# Supplementary Note: Substitutions in a Two-Helix Minibinder against a Bacterial DUF4143 Domain-Containing Protein

The target is a DUF4143 domain-containing protein from Bacteria.

Target sequence: MERHDISHPKALTDCVDHSLVSSVSSGILTNTGHLLENLVFTALRRLCPDISYYRTRGGREVDFIVTLRGRSRMLVQACESLAEPQTRKREISALSEAMEEQGLTDGTIVTRNEDERLETPGGVINILPAWRFLLELPESAE

Starting binder sequence: SEELREAIESLEDDIIMFALYILAADIFIIQDRRDIAEAEAEGDEEEIEMLEENIRSDHEEKRGYRRKIAELREELAAVEAALAAAEQ

A model of the two together, with the target as the first chain:
């Protein structure tokens, strides 16, 4: 299992410190193409300063792996919707593979509106609407 | 028309997303205020000043999101009126 560099350009360049948060906010107002992913990143960066992109040995990608206090890790995907079956299968498979490689029994997919707790052989995938993710995230970072 | 209904849905989705950015900013402000209380107890004036600037920045960002929502609501109202006219 290989963990990709924490300095992976997009995630880290956008949110290294609070002055860069102001720069990211300006981009959000003028470029709406990645609103959900940027929302998730902005929230994670404020609470979990150790954020990186994750790529599995099989070449599958998970948007974020973060290190929480107490050294536990959290895997987070941002996906507008899981209604399309091929999208759902791809996102769940990537996250499940990453969970196994990291020895984690939980993973999270943040969506616009879907709320579902999915039990898999490798653990639980929590599918959360963005508002719930935001409200629960401070508790998870402890 | 289909195009107008799609535009309405997209505008509503964006309005909701910017409302979520406001929620995130409020969460961060609450956390920064807790951190200020701790920094005050430790006498860490540098940390206090940094956190106060972060809070001012968060409020400025919220104002930007509110302006964007107001713009989207104006556009939404215009598109809704066009749809109503087209369907009469």
């Amino acid at each position: 299992m290989e963990r990709h560099d924490i300095s992976h350009p997009k995630a880290l360049t956008d949110c290294v410190d609070h002055s860069l948060v102001s720069s990211v906010s300006s981009g959000i107002l003028t470029n709406t193409g990645h609103l959900l992913e940027n929302l998730v990143f902005t929230a994670l960066r404020r609470l979990c300063p150790d954020i990186s992109y994750y790529r599995t040995r099989g070449g599958r990608e998970v948007d974020f792996i973060v290190t929480l206090r107490g050294r536990s890790r959290m895997l987070v995907q941002a996906c507008e919707s899981l209604a399309e079956p091929q999208t759902r299968k791809r996102e769940i498979s990537a996250l499940s593979e990453a969970m196994e490689e990291q020895g984690l029994t939980d993973g999270t997919i943040v969506t616009r509106n879907e709320d579902e707790r999915l039990e898999t052989p490798g653990g639980v995938i929590n599918i959360l609407p963005a508002w719930r993710f935001l409200l629960e995230l401070p508790e998870s970072a402890e | 028309s289909e195009e107008l209904r799609e535009a309405i849905e997209s505008l509503e989705d964006d309005i909701i997303m910017f409302a979520l950015y406001i929620l995130a900013a409020d969460i961060f402000i609450i956390q920064d205020r807790r951190d200020i209380a701790e920094a005050e107890a430790e006498g860490d004036e540098e940390e206090i000043e940094m956190l106060e600037e972060n809070i001012r920045s968060d409020h400025e960002e919220k104002r930007g999101y509110r302006r964007k929502i107001a713009e989207l609501r104006e556009e939404l109202a215009a598109v809704e009126a066009a749809l109503a006219a087209a369907e009469q």

All structures, and every statement about better or worse binding, come from computation and not from laboratory measurement.

## 1. Ser10Gln + Asp13Ile + Tyr21Phe

With Ser10Gln + Asp13Ile + Tyr21Phe in place, the binder is predicted to fall far below the parent, which is retained. All three positions lie on helix 1. In the parent, Tyr21 packs against the target's Ile28 and Leu39, and its side chain hydrogen-bonds to the backbone of Leu35 and Leu39. The backbone of Asp13 hydrogen-bonds to the target's Arg112, while Ser10 has no lasting contact. The mutant has no reliable modelled placement. Phe21 lacks the hydroxyl and Ile13 lacks the negative charge, but nothing here separates their effects.

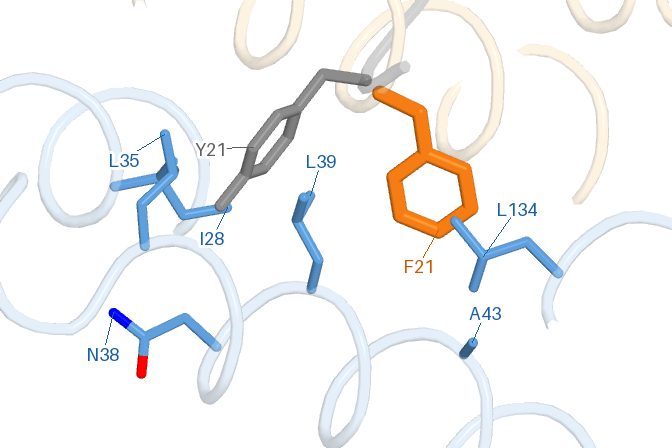
Close-up of Tyr21Phe, with the old side chain in gray, the new one in orange and target residues Ile28, Leu35, Asn38, Leu39, Ala43 and Leu134 in blue. Dashes in these pictures mark polar contacts in a single prediction; the text counts only contacts that most of the models share.

## 2. Tyr21Phe + Phe28Leu

The short version for Tyr21Phe + Phe28Leu: likely much worse binding, so the parent stands. Phe28, further along helix 1, packs on the target's Ala43 and Arg46 in the parent, and Tyr21 makes the contacts described above. Neither replacement can be placed with confidence. Leu28 is still hydrophobic but has no aromatic ring, which may matter beside Arg46. The pairing leaves the share of each substitution open.

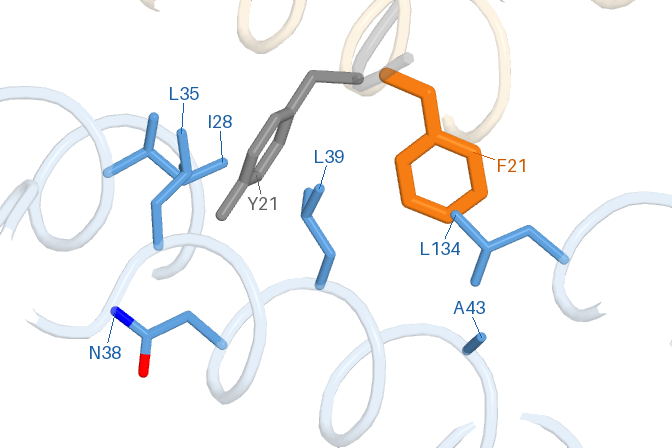
Close-up of Tyr21Phe, with target residues Ile28, Leu35, Asn38, Leu39, Ala43 and Leu134.

## 3. Leu20Ile + Asn54Leu

Substitution set Leu20Ile + Asn54Leu; predicted standing against the parent: far below it. The parent is unchanged. Leu20 on helix 1 packs on the target's Leu39 and Trp131, whereas Asn54 on helix 2 has no steady contact. The mutant gives no dependable pose. Isoleucine is as greasy as leucine but branches differently, so a poorer fit at position 20 is a possible reason, though Asn54Leu cannot be excluded.

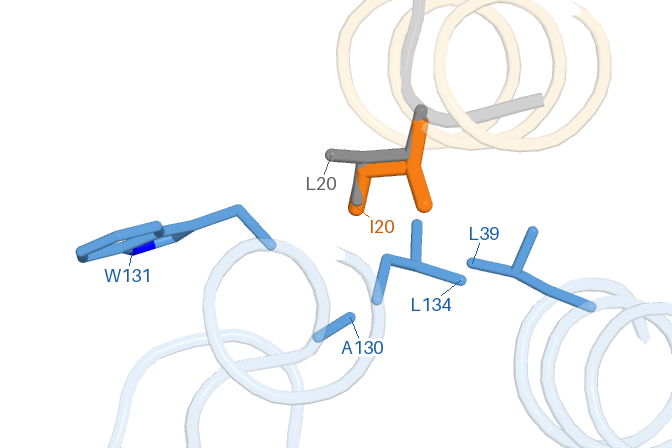
Close-up of Leu20Ile, the mutant laid onto the earlier design's pose, with target residues Leu39, Ala130, Trp131 and Leu134.

## 4. Tyr21Trp + Ile27Phe

The Tyr21Trp + Ile27Phe mutant's predicted affinity for the target drops sharply, and neither substitution is kept. The parent's Tyr21 combines packing on Ile28 and Leu39 with hydrogen bonds to the target backbone; Ile27, also on helix 1, packs on the target's Leu134 and Leu135. Both new side chains are larger, and the model finds no trustworthy position for them. Crowding is a plausible inference, but the two sites are not tested separately.

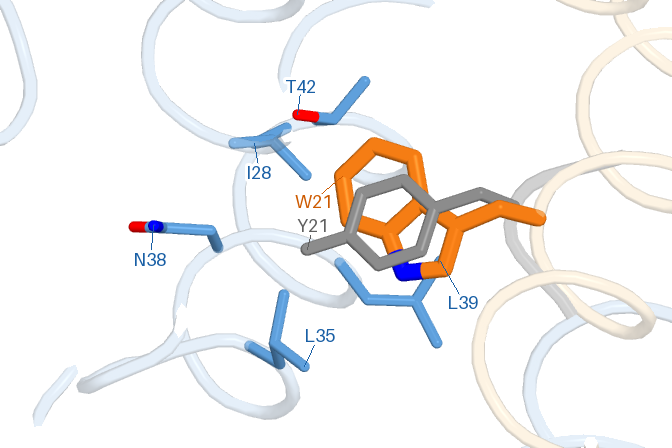
Close-up of Tyr21Trp, the mutant laid onto the earlier design's pose, with target residues Ile28, Leu35, Asn38, Leu39 and Thr42.

## 5. Phe28Gln + Glu53Pro

On the matter of Phe28Gln + Glu53Pro, binding is predicted to suffer badly, and the parent remains in use. Gln28 hydrogen-bonds to the target's Arg46 and packs on it, but the parent's packing on Ala43 is gone. Position 53, on helix 2, has no steady target contact before or after. The whole pose differs. Proline tends to disrupt helices, so it may contribute alongside the loss of the aromatic ring at position 28.

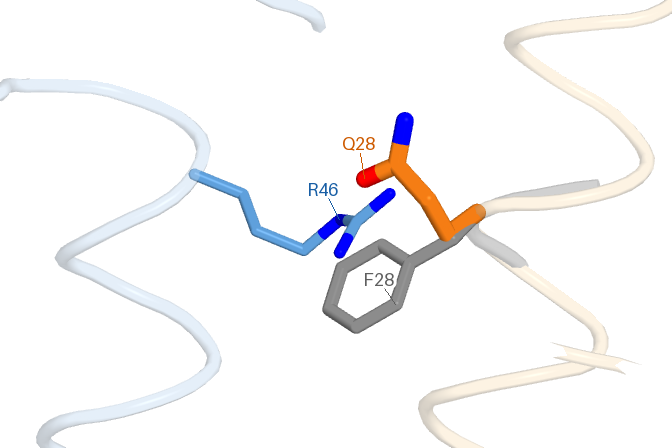
Close-up of Phe28Gln, the old binder laid onto the new pose, with target residue Arg46.

## 6. Ile16Glu + Tyr21Phe + Glu71Gln

With Ile16Glu + Tyr21Phe + Glu71Gln in place, the binder is predicted to outperform the parent, and all three substitutions carry forward. On helix 1, Ile16 has no steady contact, while Glu16 forms a salt bridge with the target's Arg112. Phe21 gives up tyrosine's hydrogen bonds and packs on Asn38 and Leu39. Gln71, on helix 2, touches nothing steadily, as Glu71 did before it. The pose shifts, and Leu20 gains packing on Leu134. The new charge pair is a likely contributor, but the gain belongs to the set.

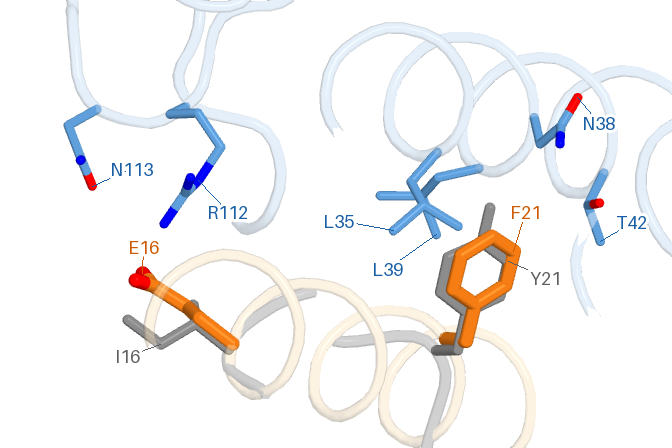
Close-up of Tyr21Phe and Ile16Glu, the old binder laid onto the new pose, with target residues Leu35, Asn38, Leu39, Thr42, Arg112 and Asn113.

## 7. Leu23Val + Leu72Ile

The short version for Leu23Val + Leu72Ile: likely much worse binding, and the parent is kept. Leu23 on helix 1 packs on the target's Trp131 and Leu134; Leu72 on helix 2 has no steady contact. The mutant's pose is not reliable. Valine is smaller than leucine and may fill the space by Trp131 and Leu134 less well, although Leu72Ile is tested at the same time.

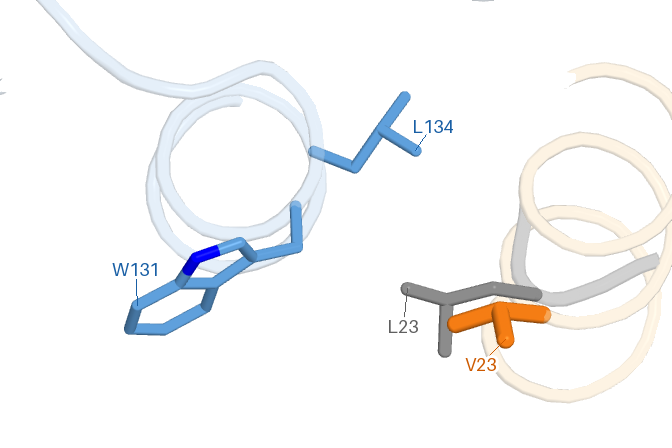
Close-up of Leu23Val, the mutant laid onto the earlier design's pose, with target residues Trp131 and Leu134.

## 8. Ser10Ile + Leu23Ile + Ala24Met

Substitution set Ser10Ile + Leu23Ile + Ala24Met; predicted standing against the parent: far below it. None of the three is retained. All are on helix 1, where Leu23 packs on the target's Trp131 and Leu134, Ala24 packs on Leu134, and Ser10 has no steady contact. No confident placement emerges for the mutant. The changes alter side-chain shape and size at two neighbouring contact positions, but the contacts do not show which one is responsible.

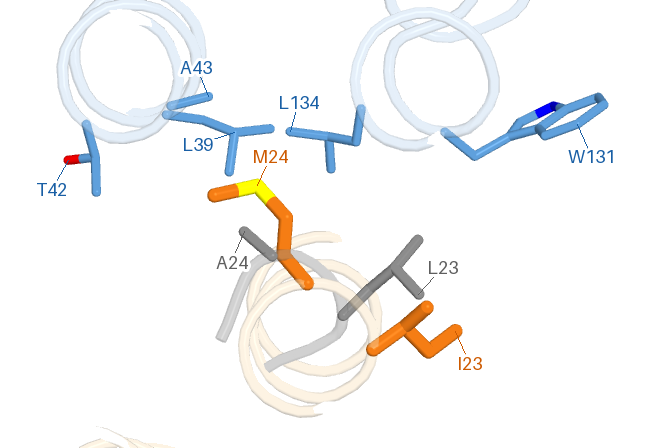
Close-up of Ala24Met and Leu23Ile, the mutant laid onto the earlier design's pose, with target residues Leu39, Thr42, Ala43, Trp131 and Leu134.

## 9. Asp13Glu + Glu16Lys + Glu75Gln

The Asp13Glu + Glu16Lys + Glu75Gln mutant's predicted affinity for the target falls steeply, leaving the parent in place. In the parent, Asp13 and Glu16 on helix 1 both form salt bridges with the target's Arg112; Glu75 on helix 2 has no steady contact. Glu13 keeps its negative charge, but Lys16 reverses the charge at its position. Repulsion between Lys16 and Arg112 is the likeliest reason the pose becomes unreliable, though the set is not dissected.

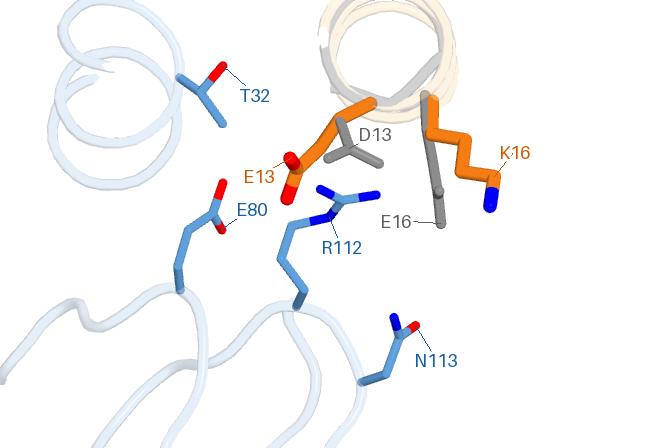
Close-up of Asp13Glu and Glu16Lys, the mutant laid onto the earlier design's pose, with target residues Thr32, Glu80, Arg112 and Asn113.

## 10. Phe28Leu

On the matter of Phe28Leu, binding is predicted to suffer badly, and the parent keeps Phe28. This is a single substitution, so the predicted loss is its own. Phe28 packs on the target's Ala43 and Arg46; with leucine, the model no longer settles on a credible pose. The probable reason is the missing aromatic ring, since leucine remains hydrophobic.

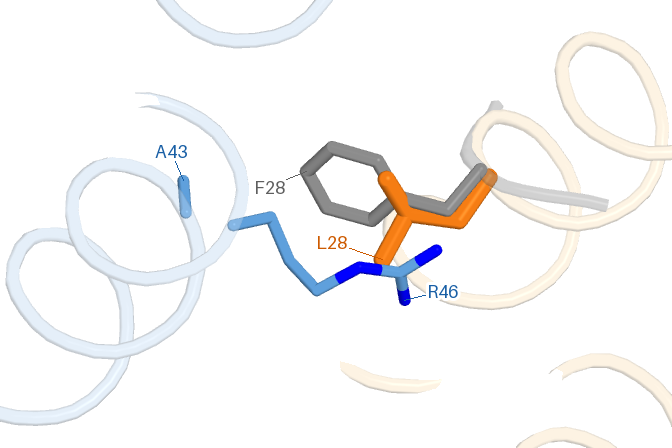
Close-up of Phe28Leu, the mutant laid onto the earlier design's pose, with target residues Ala43 and Arg46.

## 11. Asp13Val

With Asp13Val in place, the binder is predicted to roughly match the parent, which stays as it is. Asp13 packs on the target's Arg112 and forms a salt bridge with it. Val13 keeps the packing and loses the charge pair. The nearby Glu16 still offers Arg112 a negative partner, which may be why the loss costs so little.

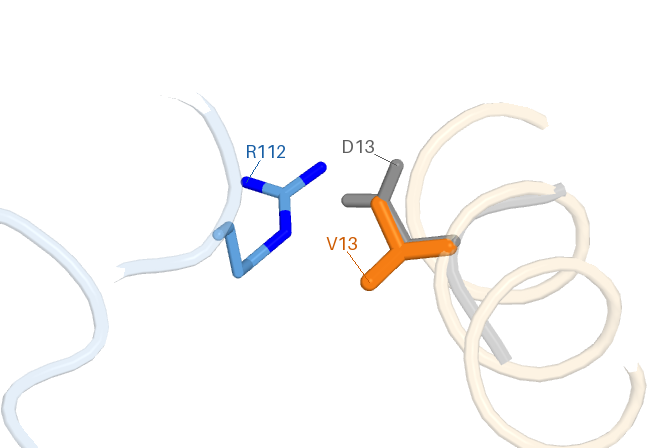
Close-up of Asp13Val, the old binder laid onto the new pose, with target residue Arg112.

## 12. Asp14Asn

The short version for Asp14Asn: likely better binding, and the substitution joins the parent. Asp14 on helix 1 makes only marginal contact with the target's Thr32 and Leu35. Asn14 packs on Leu29, and its side chain hydrogen-bonds to the backbone of Thr30. The pose shifts: Ser10 now packs on Leu29 and Leu11 on Ile28 and Leu29, while Met17 loses Leu39. An uncharged polar group probably suits this stretch of the target better than a carboxylate.

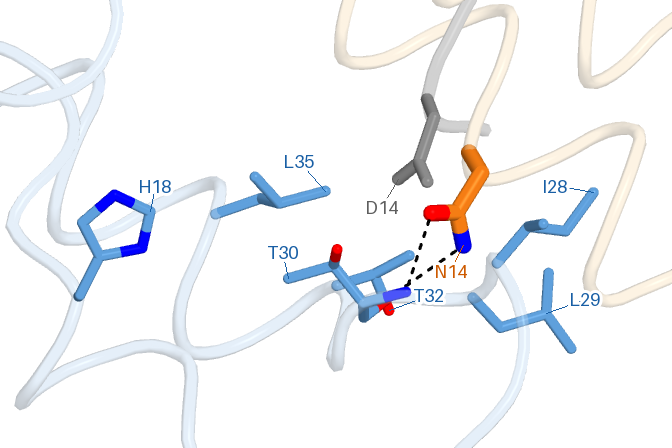
Close-up of Asp14Asn, with target residues His18, Ile28, Leu29, Thr30, Thr32 and Leu35.

## 13. Leu11Phe + Phe18Tyr + Asp32Val

Substitution set Leu11Phe + Phe18Tyr + Asp32Val; predicted standing against the parent: about level. The parent does not change. On helix 1, Phe11 adds the target's Val24 to the packing on Ile28 and Leu29, and Tyr18 stays packed on Leu35. Val32 loses the salt bridge that Asp32 makes with Arg46, but in the shifted pose Glu61 on helix 2 forms one instead. Ile27 gains Pro138 and Phe28 loses Ala43. Gains and losses may simply offset one another.

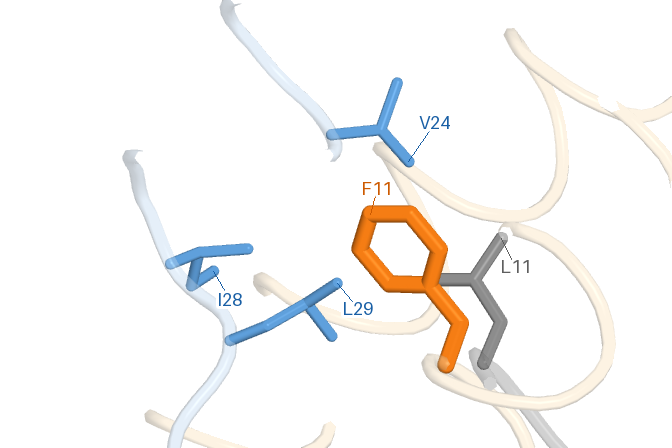
Close-up of Leu11Phe, with target residues Val24, Ile28 and Leu29.

## 14. Ala24Leu + Gln31His

The Ala24Leu + Gln31His mutant's predicted affinity for the target increases, and both substitutions carry forward. Ala24 packs only on the target's Leu134; Leu24 reaches Leu39, Thr42 and Ala43 as well. Further along helix 1, Gln31 has no steady contact, whereas His31 packs on Glu139. Against this, Phe28 loses Ala43, and Asp35 now sits near the like-charged Glu139. The larger hydrophobic surface at position 24 is a reasonable explanation, but His31 may share in the gain.

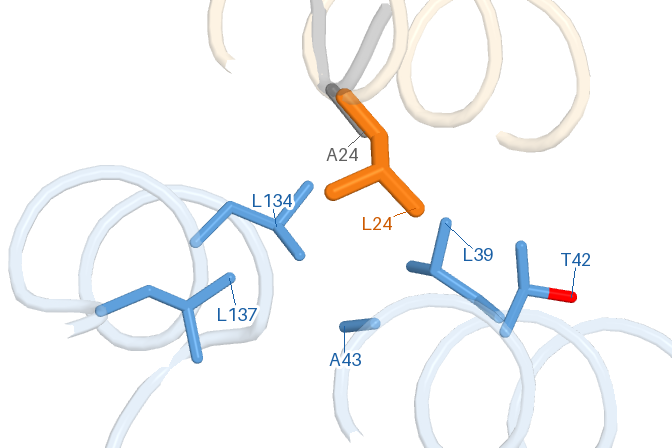
Close-up of Ala24Leu, the old binder laid onto the new pose, with target residues Leu39, Thr42, Ala43, Leu134 and Leu137.

## 15. Ala7Leu + Asp13Ile + Met17Ile

On the matter of Ala7Leu + Asp13Ile + Met17Ile, binding is predicted to be essentially unaffected, and the parent is retained. All three sit on helix 1. Leu7 gains packing on the target's Leu29. Ile13 trades the salt bridge with Arg112 for packing on Thr32 and Arg112. Ile17 keeps Leu35 and Leu36 and gains Leu39, but loses Thr32 and Arg112; Leu24 also loses Leu39. The added and lost contacts plausibly balance.

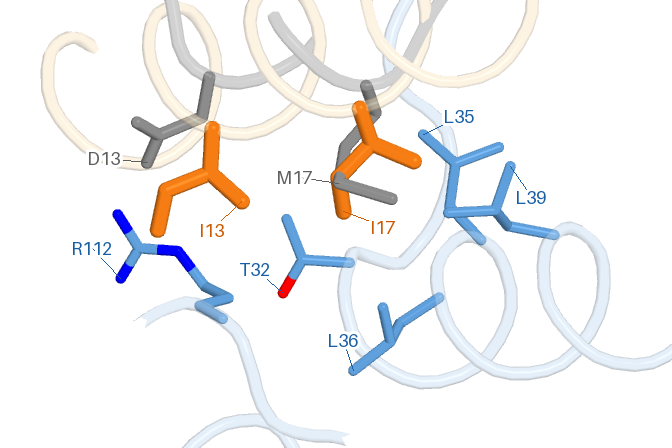
Close-up of Met17Ile and Asp13Ile, with target residues Thr32, Leu35, Leu36, Leu39 and Arg112.

## 16. Asn54Glu + His59Phe + Glu74Arg

With Asn54Glu + His59Phe + Glu74Arg in place, the binder is predicted to perform about as well as the parent, which is not replaced. All three positions are on helix 2 and lack steady contacts in the parent. Glu54 packs on the target's Arg46 and forms a salt bridge with it; Phe59 and Arg74 still make no steady contact. Arg46 already pairs with Asp32, so a second acid may add little.

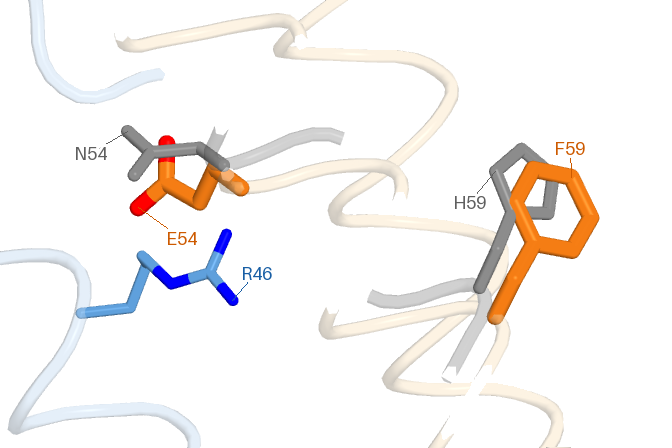
Close-up of Asn54Glu and His59Phe, with target residue Arg46.

## 17. Phe18Tyr

The short version for Phe18Tyr: likely no real change, and the parent keeps Phe18. Both side chains pack on the target's Leu35. Tyr18 adds a hydrogen bond to Thr30, while Met17 loses its packing on Arg112. The new polar contact may be offset by that loss.

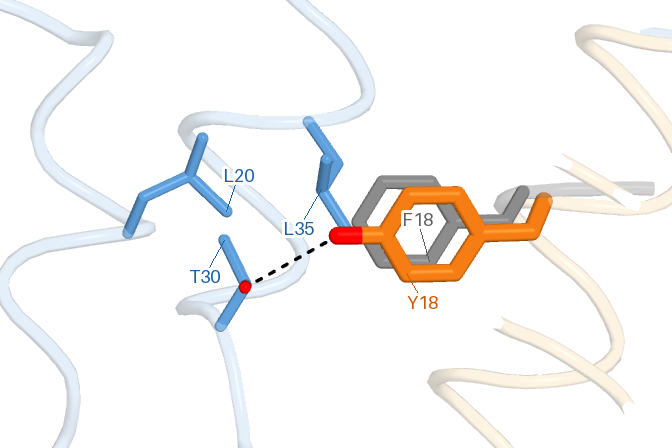
Close-up of Phe18Tyr, with target residues Leu20, Thr30 and Leu35.

## Final design

The overall best is the Ala24Leu + Gln31His mutant, which also carries Asp14Asn, Ile16Glu, Tyr21Phe and Glu71Gln. It is predicted to be far better than the starting binder.

Final binder sequence: SEELREAIESLEDNIEMFALFILLADIFIIHDRRDIAEAEAEGDEEEIEMLEENIRSDHEEKRGYRRKIAQLREELAAVEAALAAAEQ

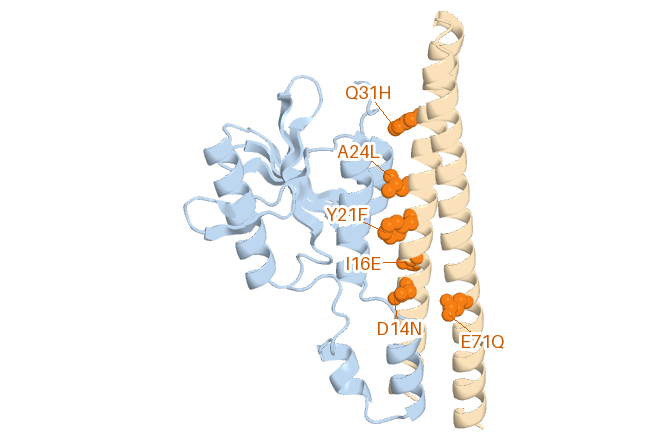
The whole final complex, with the target in pale blue, the binder in pale orange and the side chains that differ from the start as orange spheres.

## What this target wants from a binder

The predictions favor a mostly hydrophobic helix 1 with charges placed selectively. Leucines at 20, 23 and 24 pack around the target's Leu39, Trp131 and Leu134. Isoleucine at 20, valine or isoleucine at 23 and methionine at 24 all appear in much poorer sets, but never alone. Position 28 calls for phenylalanine: leucine fails in the computation even as a single substitution, and glutamine fares badly alongside a proline.

Position 21 is less settled. Phenylalanine belongs to the final design yet also appears in two poor sets, so its effect seems to depend on its companions; tryptophan appears only in a poor one. Position 18 accepts phenylalanine or tyrosine.

Near the target's Arg112, the predictions favor glutamate at 16 and advise against lysine, although neither is isolated. With Glu16 present, position 13 tolerates aspartate, valine or, within a set, isoleucine. Asparagine at 14 has the clearest support of any polar change, because it is tested alone. An acid facing Arg46 is reasonable, but stacking up more of them brings no predicted gain. Near Glu139, His31 and Arg34 make contacts in the final model, while the like charge of Asp35 is a remaining, untested weakness.